# A nanobody interface with a Bacillales immunity protein

The target, an Immunity protein 30 domain-containing protein from Bacillales: MINKTWKGRLSLDIKSHLKRLYDNRLLESENEIRDFNESLMEVIAYNDVSVITDLCLVLDDETEQFEVMFDLIHGIESLYKNNIEEGLVCIAKAFPKMINAAKEWVEILHYRILNHPQVRLAYGKVLLGFDPSIMISIKELLIDIKNEDPDMFSESVNEVIKSI

The starting nanobody: DVQLVESGGGLVQAGGSLRLSCAASGFIFRRYALYWGRQAPGKGREWVSGIGIGGSFTAYAKSVKGRFTISRDNAKNTLYLQMNNLKPEDTALYYCARDTDIFDSTPYWGQGTQVTVSS

The site is mostly helical. The nanobody's first binding loop, CDR1, reaches target Asp149 and Met152, while CDR2 covers target Phe66, Trp105 and Tyr111, aromatic residues with acidic neighbours. CDR3 meets target His74 and Arg112 and extends toward Tyr80 and Val119. Numbering is sequential along each chain and follows no antibody scheme.

All structures and effects here come from a prediction model and may not reflect real binding. Each mutant is compared with its parent, the best design so far, and is carried forward only if it improves on it.

## The CDR2 and CDR3 surfaces

Mutant F57Y/T100S/I102V is predicted to be a worse binder. Tyr57 trades packing against target Glu104 and Ile108 for Glu64, Ser100 keeps only the backbone hydrogen bond to target Arg112, and the shorter Val102 misses target Ile113 and Val119. Any of these losses could contribute.

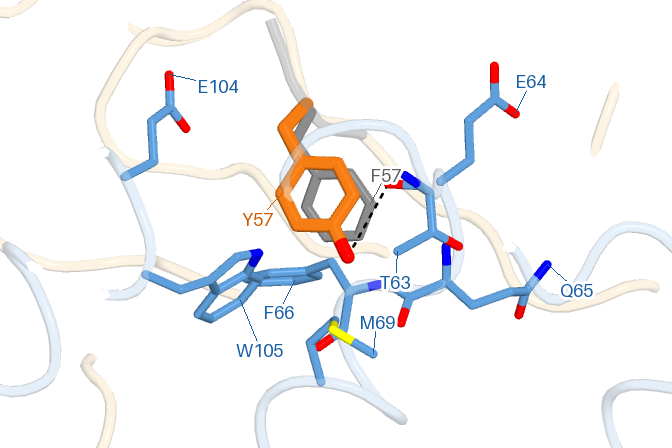
F57Y near target Phe66 and Trp105, with the old side chain overlaid in gray, the new one in orange and target residues in blue. Only one of the repeated predictions is pictured each time, with dashes for its possible hydrogen bonds; some don't hold up in repeat predictions, and the text doesn't count them.

For S56R/F57R/T100G, modelled target engagement is reduced relative to the parent. Arg56 gains a salt bridge to target Glu107, but Arg57 loses the ring's contacts with target Trp105 and Ile108. Gly100, lacking a side chain, gives up a hydrogen bond to target Arg112.

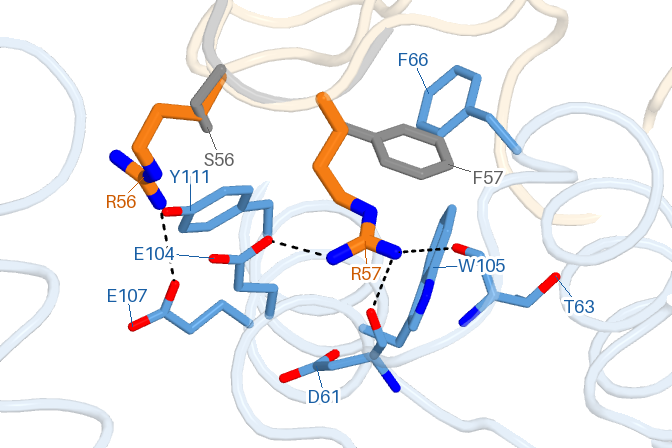
S56R/F57R, with the parent overlaid, near target Glu104, Trp105 and Glu107.

With L34G/G50L/I51V, affinity is expected to stay about the same. Leu50 reaches target Phe66, Phe70 and Trp105, but binder Phe57 leaves Phe66, so one hydrophobic contact may simply replace another. Gly34 and Val51 make no lasting contact.

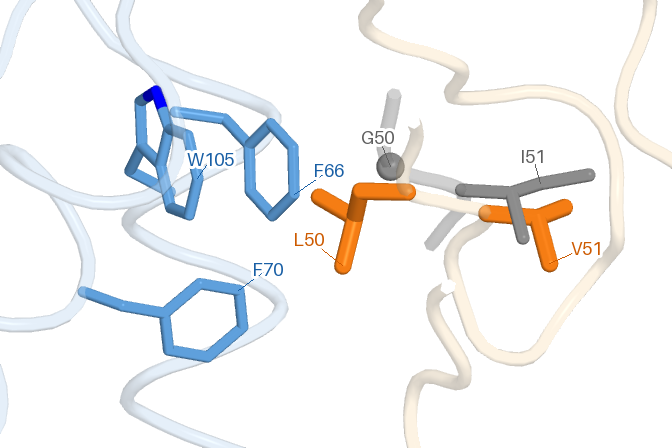
G50L/I51V beside target Phe66, Phe70 and Trp105.

With G52T/S56R/F57R applied, predicted binding is enhanced, and this mutant becomes the parent. Thr52 rests against target Phe66, while Arg56 and Arg57 pair with target Glu107 and Glu104, matching positive charge to an acidic patch. The same arginines fare worse alongside T100G, which suggests that adding Thr52, keeping Thr100, or both make the difference.

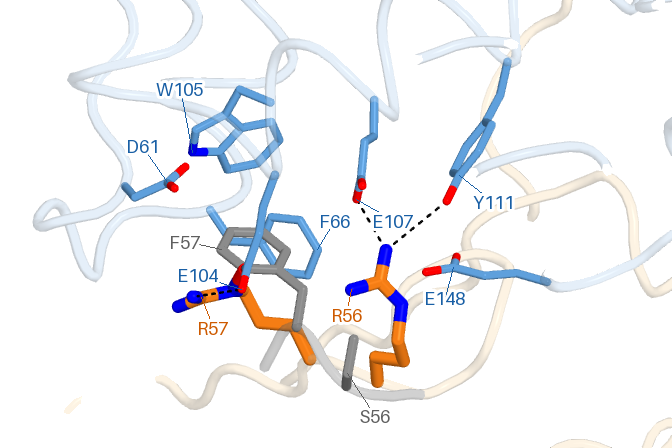
S56R/F57R among target Phe66, Glu104, Glu107 and Glu148.

Mutant G54N/S105P/T106Q is modelled as a roughly neutral change. The Asn54 amide adds a hydrogen bond to target Tyr111 without evident benefit. Pro105 only grazes target Lys81, and Gln106 has no consistent partner.

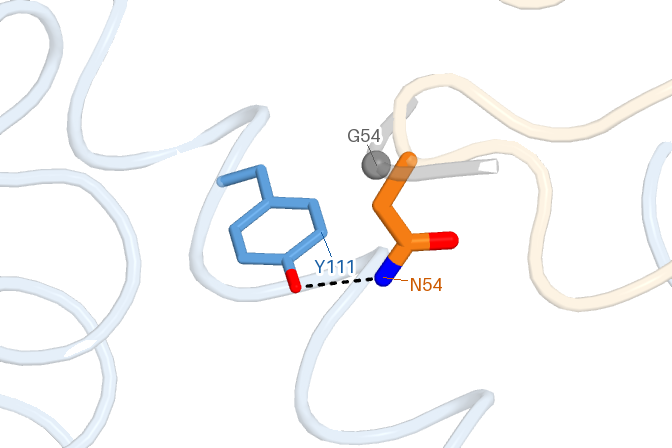
G54N next to target Tyr111.

For I53A/T100A/P107I, computed engagement is comparable to the parent's. Ala53 gives up packing against target Tyr111. Ala100 exchanges a hydrogen bond to target Arg112 for contact with target His74, which Ile107 also brushes. Gains and losses may cancel.

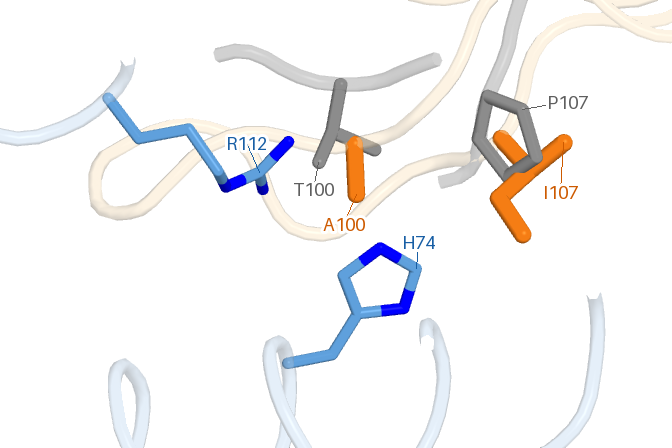
T100A/P107I with target His74 and Arg112.

## The CDR3 tip and its neighbouring loops

With D99Q/T100E/I102K, affinity is expected to fall sharply. The model cannot place this mutant reliably, so any explanation rests on the parent's contacts. Gln99 lacks the charge that pairs with target Arg112, and Lys102 puts a positive charge where isoleucine packs against that same arginine.

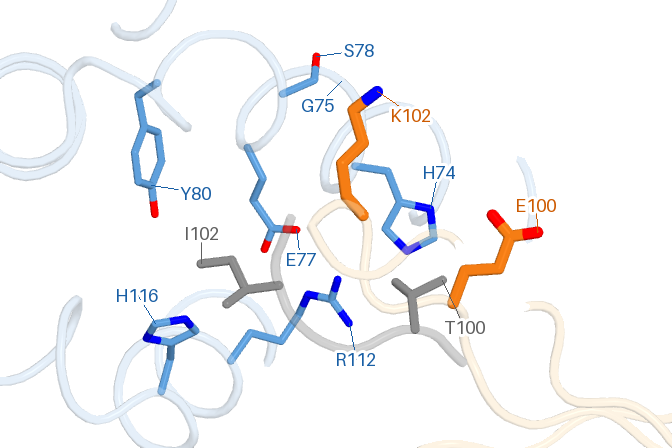
T100E/I102K laid onto the parent's pose, near target His74, Glu77 and Arg112.

With R31M/G50M/I102Y applied, predicted binding is greatly reduced, again without a dependable structure of the complex. A tyrosine ring may be too bulky for the space Ile102 fills among target Glu77, Arg112 and His116, although either methionine could share the blame.

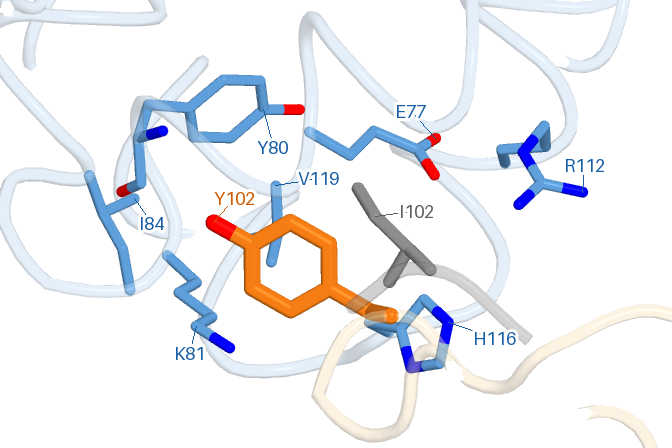
I102Y among target Glu77, Arg112, His116 and Val119.

Mutant I53T/R56F/F103W is predicted to bind less well. Trp103 keeps the old ring's partners, adds target His116 and hydrogen-bonds to the backbone of target Glu77, while Thr53 stays against target Tyr111. However, Phe56 cannot form the salt bridge to target Glu107, and binder Thr100 loses a hydrogen bond to target Arg112. These losses plausibly dominate.

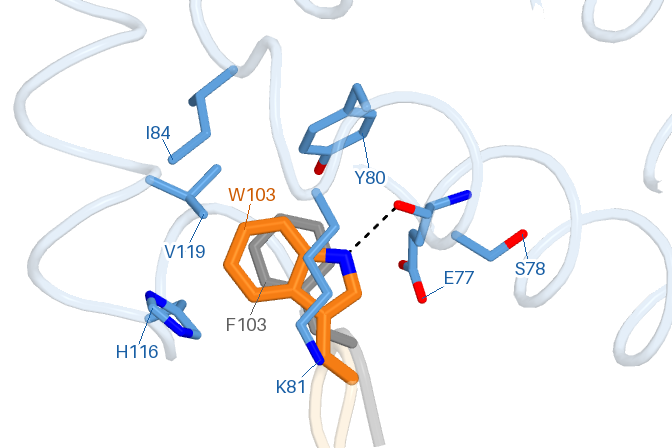
F103W with target Glu77, Tyr80, Lys81 and His116.

## Around target Tyr111 and Arg112

For R30K/Y35N/I53V, modelled engagement is close to the parent's. Two mutations are conservative: Lys30 still pairs with target Asp149, and Val53 still meets target Tyr111. Asn35 merely skims target Phe66.

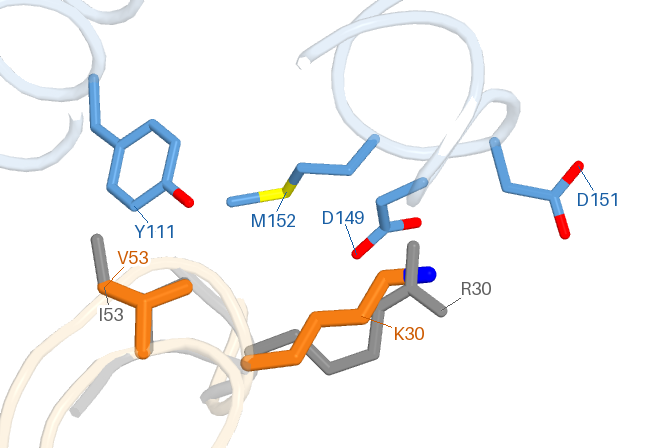
R30K/I53V near target Tyr111, Asp149 and Met152.

With T52G/R56S/T100G, affinity is expected to drop steeply. The smaller residues lose packing against target Phe66, the salt bridge to target Glu107 and the hydrogen bonds to target Arg112. Binder Arg30 also parts from target Asp149. Losses across all three loops probably explain the size of the effect.

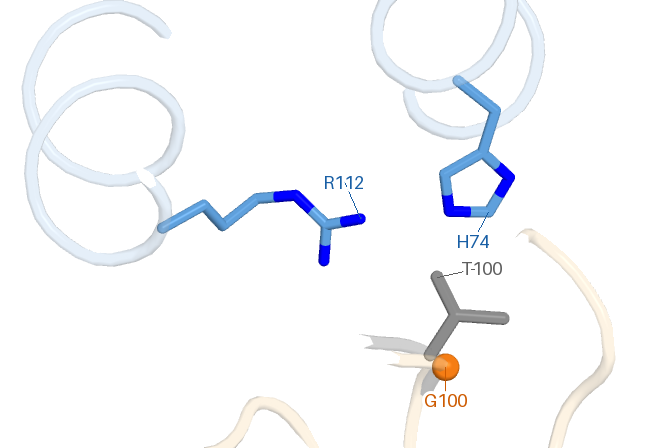
T100G beside target His74 and Arg112.

With L34M/I53A/T100A applied, computed binding is reduced. Ala53 leaves target Tyr111, and Ala100 again trades a hydrogen bond for contact with target His74. Both alanines are tolerated alongside P107I, so the difference may lie in Met34 or the absence of Ile107. Neither contacts the target firmly, leaving the cause unclear.

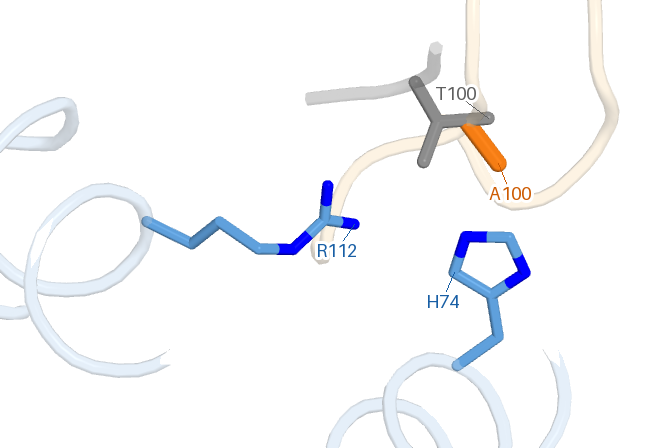
T100A beside target His74 and Arg112.

Mutant I53A/G54N/S105P is predicted to be a better binder and becomes the parent. Its own contacts do not explain why: Asn54 only brushes target Tyr111, and Ala53 and Pro105 have no stable partners. Binder Phe103 gains a backbone hydrogen bond to target Lys81, perhaps because proline restricts the shape of CDR3, although G54N/S105P brings no gain when combined with T106Q.

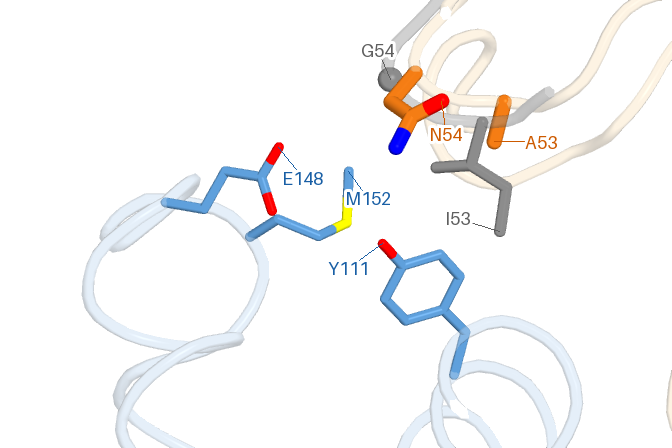
I53A/G54N near target Tyr111, Glu148 and Met152.

## Around target His74 and His116

For R56Y/A59M/I102W, modelled engagement is far below the parent's, and no reliable arrangement emerges. Tyr56 removes the charge that now pairs with target Glu107 and Glu148. Met59 may crowd target Phe66, and Trp102 may overfill the space beside target Arg112.

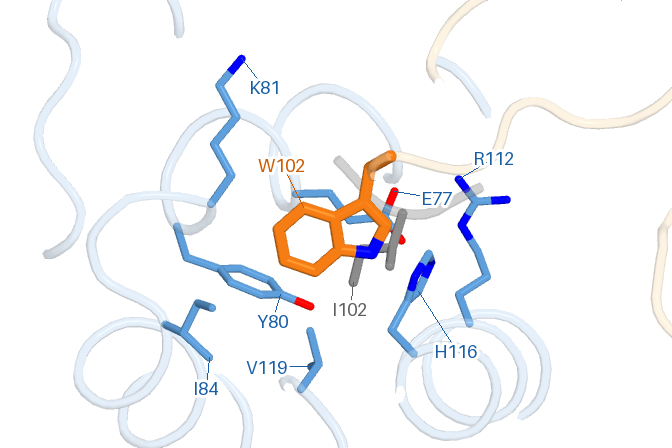
I102W among target Glu77, Tyr80, Arg112 and His116.

With R31L/I51Y/F103M, affinity is expected to decrease. The flexible Met103 meets target His116 and Gln118 but abandons the broad surface around target Tyr80 that the ring covers. Salt bridges to target Asp61 and Glu64 also disappear. New CDR1 contacts, including Leu31 against target Phe153, apparently cannot compensate, and Tyr51 remains peripheral.

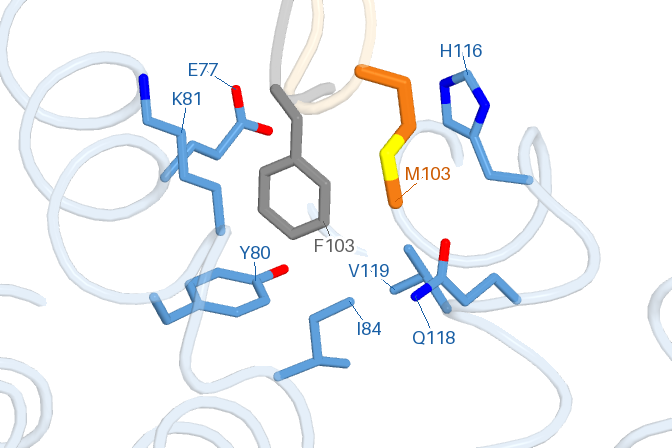
F103M with target Tyr80, Ile84, His116 and Gln118.

With Y32F/T100A/P107I applied, predicted binding is maintained. Ala100 meets target His74, and binder Asp101 gains a hydrogen bond to target His116. Binder Phe103 shifts toward that histidine and away from target Glu77 and Tyr80, possibly offsetting the gains. Phe32 and Ile107 form no persistent contacts.

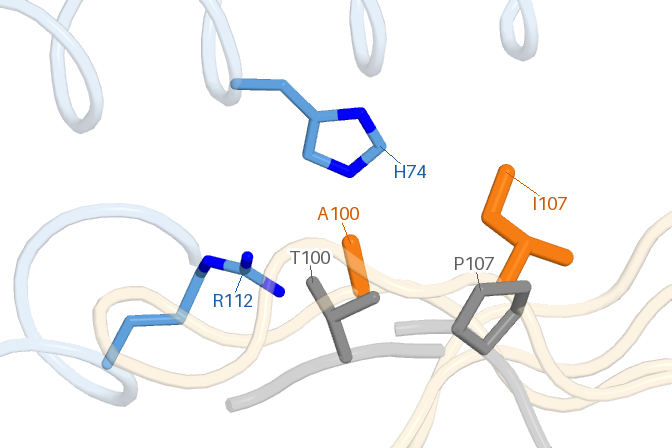
T100A/P107I near target His74 and Arg112.

For T100A/T106Q/P107I, computed engagement is improved, and the mutant is kept. Ala100 packs against target His74 and retains its backbone bond to target Arg112. Binder Arg31, Asn54 and Asp101 gain hydrogen bonds to the target's Asn115 backbone, Tyr111 and His116, respectively, although salt bridges to target Asp149 and Asp61 are lost. This mutant differs from the preceding one only at binder positions 32 and 106, neither a steady contact, so its advantage is probably indirect.

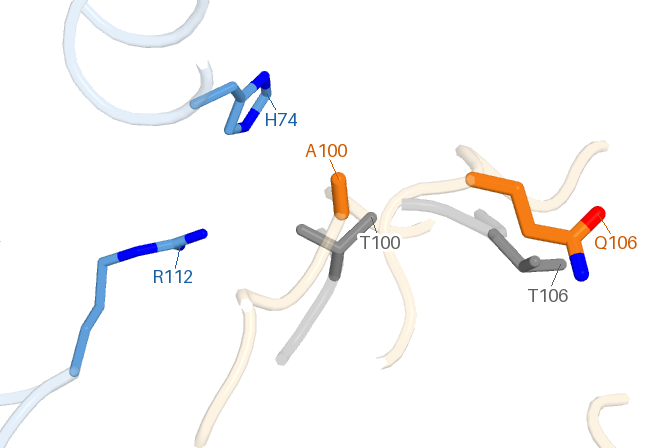
T100A/T106Q with target His74 and Arg112.

## The whole interface

This last mutant is the best overall and is predicted to bind far better than the starting nanobody. It combines G52T/S56R/F57R, I53A/G54N/S105P and T100A/T106Q/P107I.

Its sequence: DVQLVESGGGLVQAGGSLRLSCAASGFIFRRYALYWGRQAPGKGREWVSGITANGRRTAYAKSVKGRFTISRDNAKNTLYLQMNNLKPEDTALYYCARDADIFDPQIYWGQGTQVTVSS

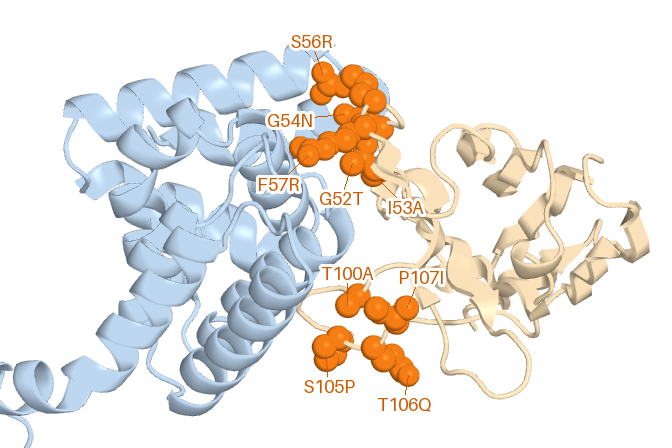
The final complex, with the target pale blue, the binder pale orange and side chains that differ from the start as orange spheres.

Because every mutant carries several mutations, preferences at single positions are inferences. In CDR2, the predictions favor arginine at 56 and 57, facing target Glu107, Glu148 and Glu104, with a polar Asn54 beside target Tyr111. Binder Ala33, Tyr35 and Ala59 cover target Phe70 and Phe66. Binder Arg31 meets target Asn115 and Met152, and framework Lys65 pairs with target Glu64.

In CDR3, they favor an acidic Asp99 against target Arg112 and His74, alanine or threonine at 100 with its backbone bonded to that arginine, and Asp101 toward target His116. Hydrophobic Ile102 and Phe103 together span the target surface from Glu77 to Val119.

The predictions argue against glycine at binder position 100, removing the charge of Asp99 or Arg56, and replacing Ile102 or Phe103. Every mutant with one of these changes fares worse, and those with a charged or aromatic residue at 102 fare far worse.